# Charge and packing on a sigma factor surface

How do you cover a surface that is both acidic and oily? Glutamates give up their surrounding water reluctantly, while aromatic and aliphatic side chains are readily buried, and this mostly helical site sets the two kinds side by side. It belongs to a sigma-70 family RNA polymerase sigma factor from Cytobacillus oceanisediminis, possibly a single domain of that protein.

Target sequence: MESFEQVAAQYEPMIHQIIRSLSIYKNQEEYFQIALIRLWEAWNLFDHTQGKFLTFAYTIVKQKLIDELRKTRMQKNSTCHPE

The starting design is a helical minibinder of 94 residues: DDDDDDEEREFYKILRDIAIRAARLFDYLKSKGISEREAEYAIRILERKVRRAYRAAKNSDDYGDDEAISRQASRLMEFLEEILRKFRRLRRRR

Structure prediction before any mutation:
């Protein structure tokens, strides 16, 4: 069984690719942290009989970062009062 | 001068390393390589490291990202607590 340390190192480029594909240019370190924690959750939930981990991890990590971006945009919209 | 740029990277590297260490503790627990008490002590040490890194980053006088630093520290603390909860669930059967 691979350790998560090996998994994190192997999938770090995937996380950076997702961050770039979502045009996240600020606070990249924070989004990397969010992605790393989600990758750990995916690793622990993954059923090895259901397919390839790469596809599962990519989907669940990318969706998590999209959800976090929406929260940030909603917070900015909530604090911007139309005059 | 180049040292100033490394301070922000140091904070994030410290938190990344702590997260990986916590995940490794979870692997040890699953393999029965450590006890719940040993895991709790190790997690408490990691929590102190998070608090220390947070205070050092806050004191750097680069307060433009104070909320981001706080969110990252808080998120890691929540991760450490979640690992402890998963430990307890794994060990309830024994």
């Amino acid at each position: 069984m691979e350790s998560f340390e090996q998994v994190a190192a192997q999938y770090e480029p995937m996380i950076h690719q997702i961050i770039r594909s979502l045009s996240i240019y600020k606070n990249q370190e924070e989004y990397f942290q969010i992605a790393l924690i989600r990758l750990w959750e995916a690793w622990n939930l993954f059923d090895h009989t259901q397919g390839k981990f790469l596809t599962f991890a990519y989907t669940i990590v990318k969706q998590k970062l999209i959800d976090e971006l929406r929260k940030t945009r909603m917070q900015k919209n909530s604090t911007c009062h139309p005059e | 001068d180049d040292d100033d740029d490394d301070e922000e990277r140091e904070f994030y590297k410290i938190l990344r390393d702590i997260a990986i260490r916590a995940a490794r503790l979870f692997d040890y627990l699953k393999s029965k390589g450590i006890s719940e008490r040993e895991a709790e002590y190790a997690i408490r040490i990691l929590e102190r490291k998070v608090r220390r890194a947070y205070r050092a980053a806050k004191n750097s006088d680069d307060y433009g990202d104070d909320e981001a630093i706080s969110r990252q520290a808080s998120r890691l603390m929540e991760f450490l607590e979640e690992i402890l909860r998963k430990f307890r669930r794994l060990r309830r059967r024994r």

All structures here are predicted, and every effect on binding is computed from them rather than measured. Each trial makes a swap in the best design so far, called the reference, and is compared with it.

## Charged positions and the target's glutamates

Trial 1. Is predicted binding better after R24L, or not?

Result: It is not; it is worse. Arg24, in the binder's first helix, forms a salt bridge with target Glu5. Leucine still rests against that glutamate but has no charge to offer, so the lost pairing is the likely cost.

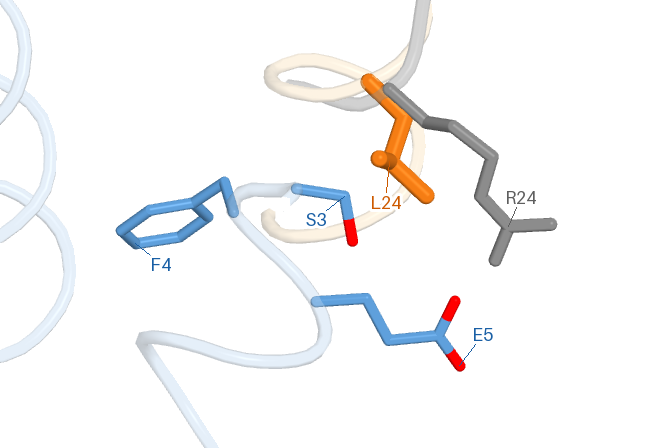
R24L beside target Ser3, Phe4 and Glu5, with the old side chain in gray, the new one in orange and the target's residues in blue. Only one of the repeated predictions is pictured each time, with dashes for its possible hydrogen bonds; some don't hold up in repeat predictions, and the text doesn't count them.

Trial 2. Is the E82K variant expected to bind the target worse?

Result: No, about equally. Glu82, in the binder's third helix, has no lasting contact with the target, whereas lysine forms a salt bridge with target Glu41. Perhaps water competes too well for these charges for the pair to add much. The starting design remains the reference.

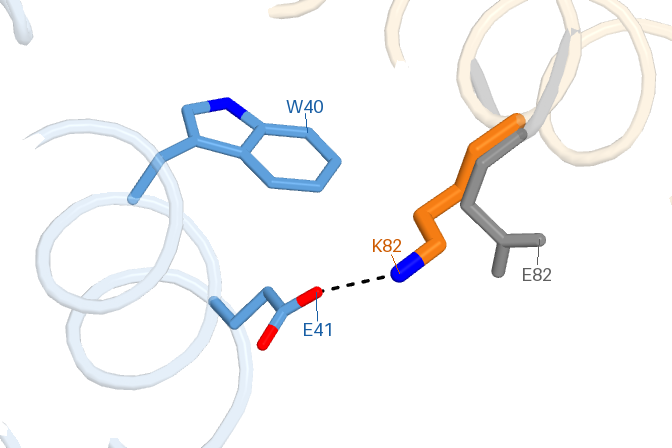
E82K with target Trp40 and Glu41.

Trial 3. Is the binder predicted to bind better with R71K?

Result: No, far worse. Arg71, in the binder's third helix, lies against target Glu30 and forms a salt bridge with it. With lysine, the complex can no longer be modelled with confidence. The charge is unchanged, which suggests a need for arginine's longer reach or its flat guanidinium group, able to donate several hydrogen bonds.

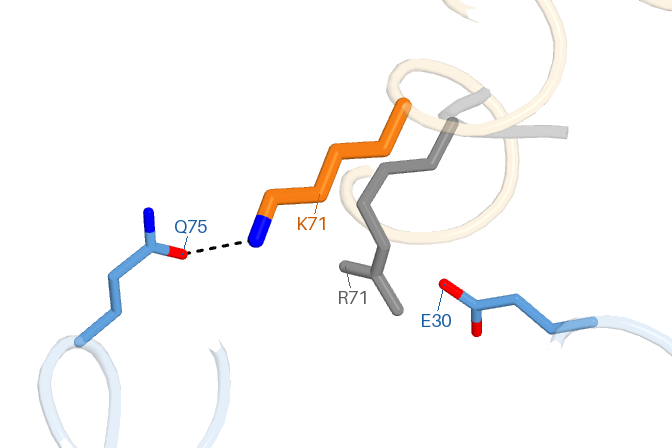
R71K with target Glu30 and Gln75.

Trial 4. Is R75K harmful or helpful to predicted binding?

Result: Very harmful, apparently. One turn along the same helix, binder Arg75 pairs with target Glu30, hydrogen-bonds to Gln33 and packs against Gln33, Ile34 and Ile37. The lysine variant has no reliable placement on the target. Its small amino group probably cannot serve the acid and the amide together.

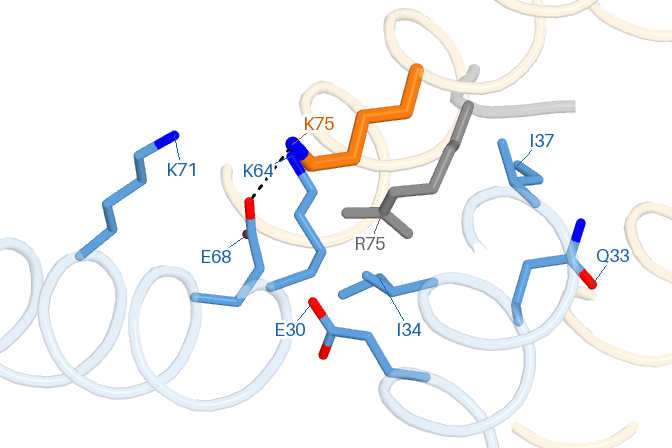
R75K amid target residues including Glu30, Gln33, Ile34 and Ile37.

Trial 5. What is the likely effect of R24K?

Result: Likely no real change in binding. Lysine keeps the salt bridge that binder Arg24 makes with target Glu5. Taken with the leucine trial, this suggests that position 24 needs a positive charge and that either basic residue can supply it. The reference keeps its arginine.

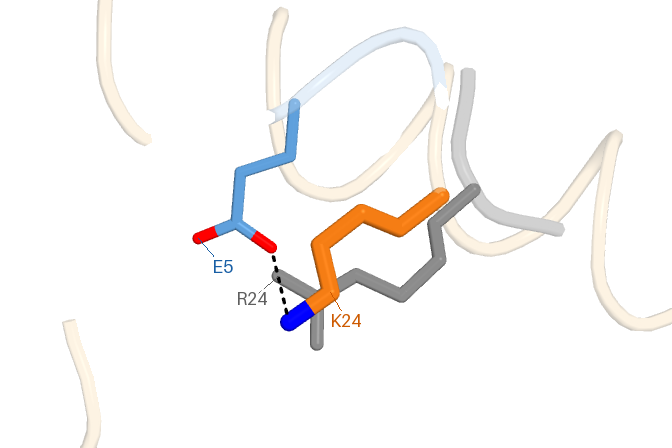
R24K next to target Glu5.

Trial 6. Does R75N damage predicted binding to the target?

Result: It does; binding is expected to suffer badly. Asparagine can form hydrogen bonds, but it is short and neutral, and the binder's position becomes uncertain. Neither lysine's charge nor asparagine's polarity replaces binder Arg75, so its contacts with target Glu30, Gln33 and the isoleucines seem to depend on length, charge and shape together.

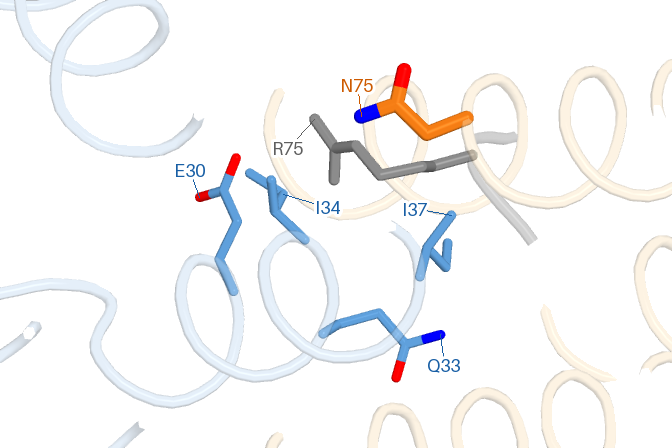
R75N with target Glu30, Gln33, Ile34 and Ile37.

## Along the binder's third helix

Trial 7. Is modelled binding better after L76H, or not?

Result: No, it is far worse. Binder Leu76 only grazes target Gln33, yet histidine here leaves no convincing model of the complex. So light a contact does not explain the loss. One possibility is that leucine supports the binder's own helical packing, which a polar ring would disturb.

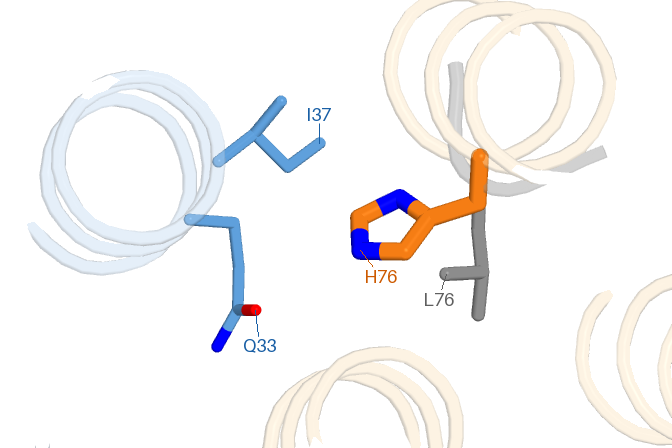
L76H near target Gln33 and Ile37.

Trial 8. Is the Q72M variant expected to bind the target worse?

Result: No, better. Binder Gln72 sits against target Glu30 and Gln33, with a backbone hydrogen bond to Gln33. Methionine preserves all of this and also reaches Glu29, while in the first helix binder Ile20 gains contact with target Phe4. Even glutamate has a nonpolar stem, and a flexible methionine may cover such stems without having to shed water from an amide. Q72M is carried forward in the new reference.

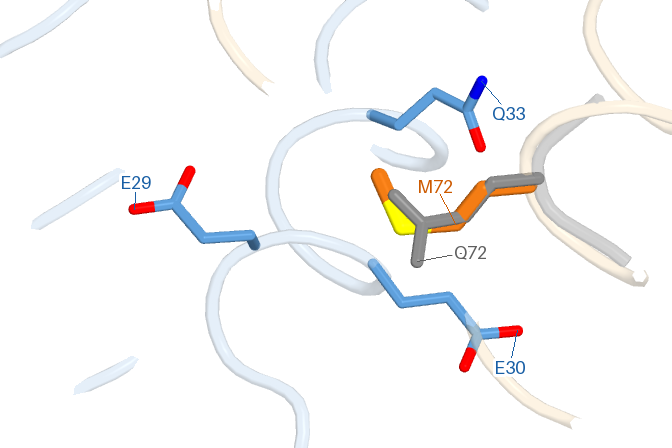
Q72M with target Glu29, Glu30 and Gln33.

Trial 9. With Met72 in place, is the binder predicted to bind better with E82K?

Result: No, about the same. Once again, lysine forms a salt bridge with target Glu41 where binder Glu82 had no settled partner. In both backgrounds, then, a new contact appears without a predicted gain, and the swap is not kept.

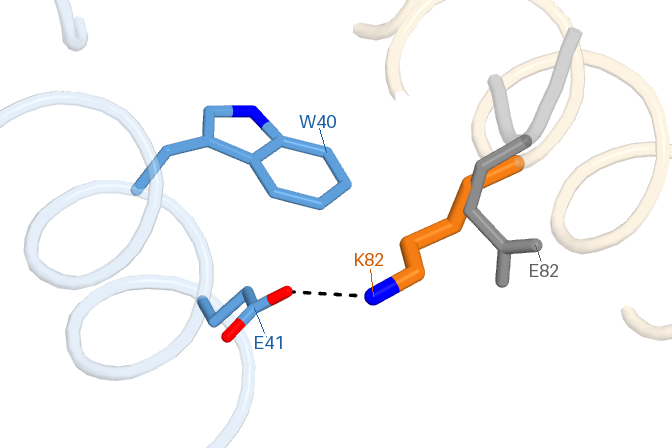
E82K in the Met72 design, with target Trp40 and Glu41.

## The face around target Leu36 and Trp40

Trial 10. Is R16Y harmful or helpful to predicted binding?

Result: Neither, apparently. Arg16, in the binder's first helix, forms a salt bridge with target Glu12 and leans on Phe32. Tyrosine gives up the bridge, keeps Phe32 and adds Leu36. The extra nonpolar contact plausibly offsets the lost charge pair. Arg16 stays in the reference.

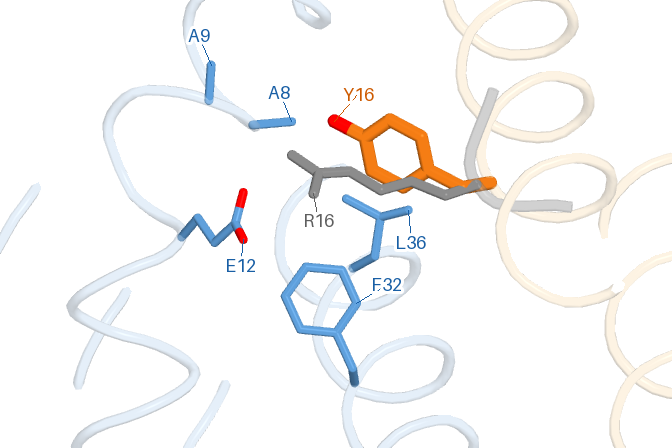
R16Y among target Ala8, Ala9, Glu12, Phe32 and Leu36.

Trial 11. What is the likely effect of F26L?

Result: Likely a loss in binding. Phe26, further along the binder's first helix, packs against target Trp40, and so does leucine. Since the partner is the same, the contacts alone do not explain the loss. A broad aromatic ring may simply fit tryptophan better than a smaller, branched side chain.

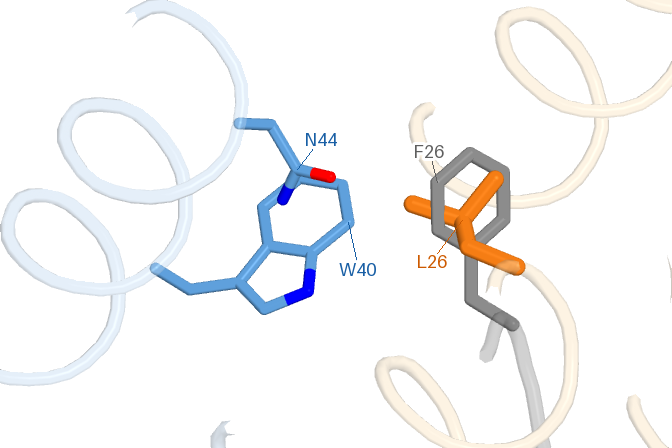
F26L with target Trp40 and Asn44.

Trial 12. Does A19L damage predicted binding to the target?

Result: It does not; modelled binding improves. Ala19, in the binder's first helix, scarcely reaches target Leu36. Leucine extends to both Leu36 and Ile37, and binder Arg16 now touches Leu36 too. The larger side chain appears to fill spare room over a hydrophobic patch. A19L joins Q72M in the new reference.

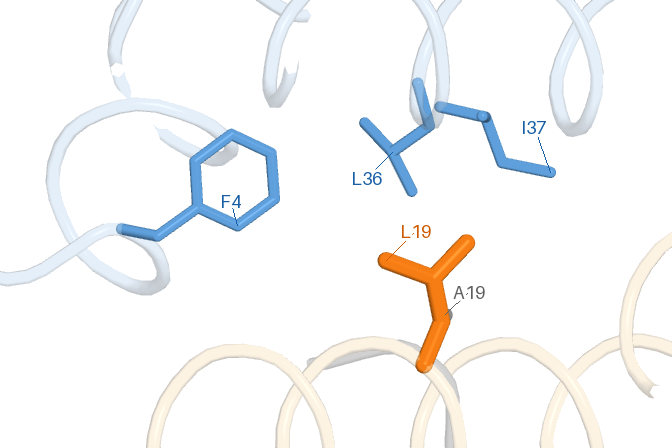
A19L with target Phe4, Leu36 and Ile37.

Trial 13. Is predicted binding better after F79N, or not?

Result: Far worse instead. From the binder's third helix, Phe79 covers target Ile37 and Trp40. With asparagine, no dependable arrangement of the two proteins emerges. A small polar amide probably leaves this patch poorly covered and finds few hydrogen-bond partners there.

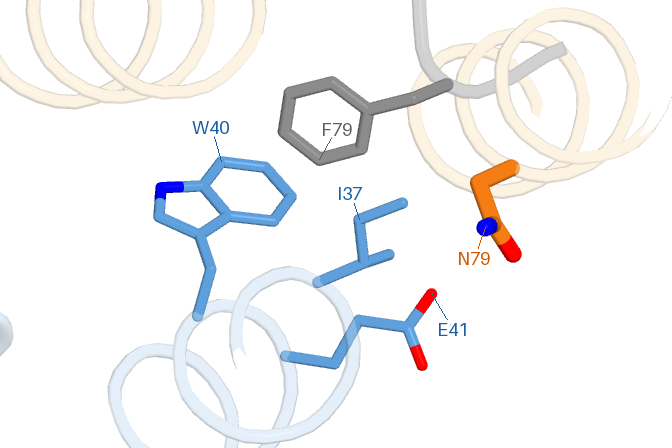
F79N with target Ile37, Trp40 and Glu41.

## The binder's C-terminal stretch and middle helix

Trial 14. Is the R93A variant expected to bind the target worse?

Result: No, about equally. Arg93 lies in the binder's C-terminal loop, and neither it nor alanine holds a contact with the target. Even opposite an acidic site, a positive charge without a partner seems to matter little. The reference is unchanged.

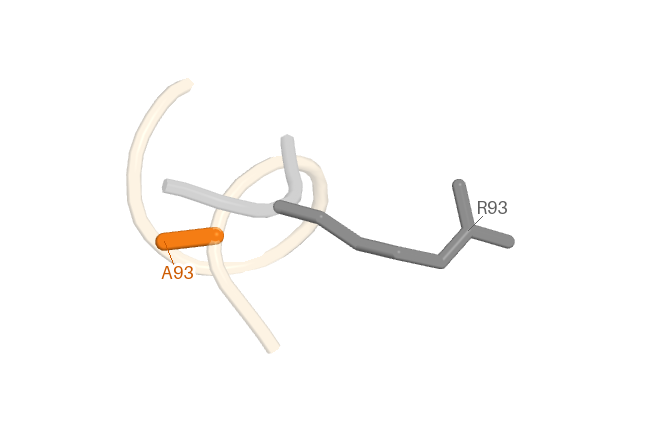
R93A, with the old binder laid onto the new pose and no target residue close enough to draw.

Trial 15. Is the binder predicted to bind better with K86M?

Result: No, about the same. Lys86, in the binder's third helix, rests on target Trp40, and methionine does likewise. What they share is a long, flexible chain, so that probably makes the contact, with the charge optional. Lys86 is retained.

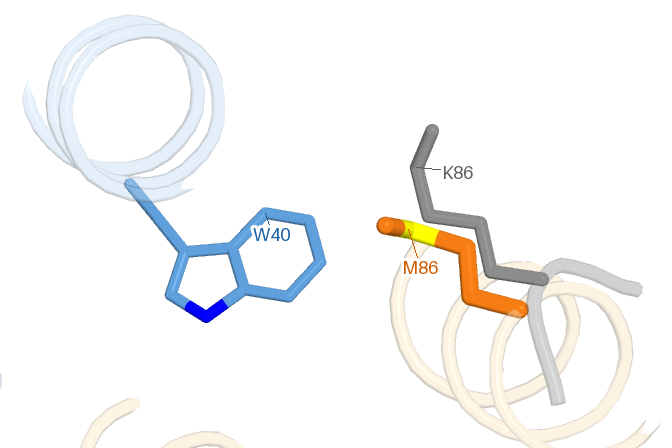
K86M against target Trp40.

Trial 16. Is Y41R harmful or helpful to predicted binding?

Result: Neither, apparently. Tyr41 belongs to the binder's second helix, and neither tyrosine nor arginine engages the target from there. That likely explains why such a different side chain is tolerated. The swap is not carried forward.

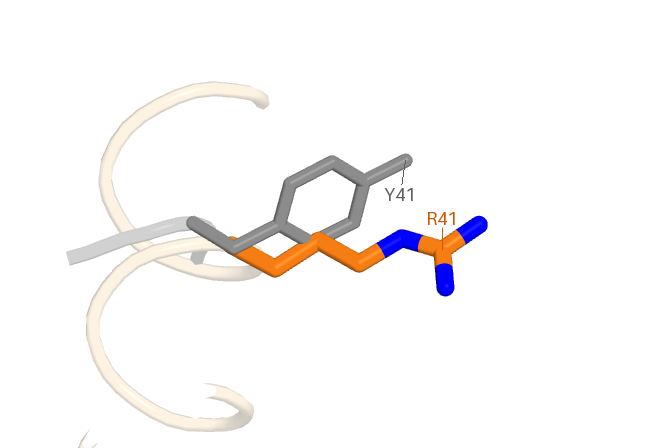
Y41R, with no target residue near enough to be shown.

## What this target wants from a binder

The best design overall combines Q72M and A19L. Its interface is modelled with confidence, and it is predicted to bind far better than the starting design.

Final sequence: DDDDDDEEREFYKILRDILIRAARLFDYLKSKGISEREAEYAIRILERKVRRAYRAAKNSDDYGDDEAISRMASRLMEFLEEILRKFRRLRRRR

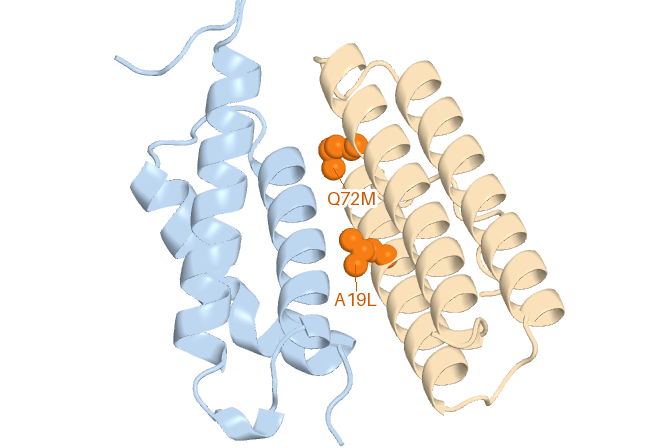
The whole final complex, with the target in pale blue, the binder in pale orange and the side chains that differ from the start as orange spheres.

The predictions favor an interface carried by the binder's first and third helices. Opposite target Glu30, they favor arginine at binder positions 71 and 75, with Arg75 also engaging Gln33 and the neighboring isoleucines. Opposite target Glu5, binder position 24 can take arginine or lysine, and position 16 accepts arginine or tyrosine beside target Phe32.

For packing, they favor leucine at binder position 19 over target Leu36 and Ile37, methionine at 72 along target Glu29, Glu30 and Gln33, and phenylalanine at 26 and 79 against target Trp40. Lysine or methionine serves at binder position 86. Binder Tyr12, Ile20, Ala23 and Ile83 also touch the target but are untested.

The predictions argue against replacing binder Arg71 or Arg75, even with lysine, and against removing the charge at 24, shrinking Phe26 or putting polar side chains at 76 or 79. They offer little reward for a salt bridge to target Glu41 or for changing charges away from the interface. The predicted gains come from adding nonpolar contact while leaving the existing charge pairs intact.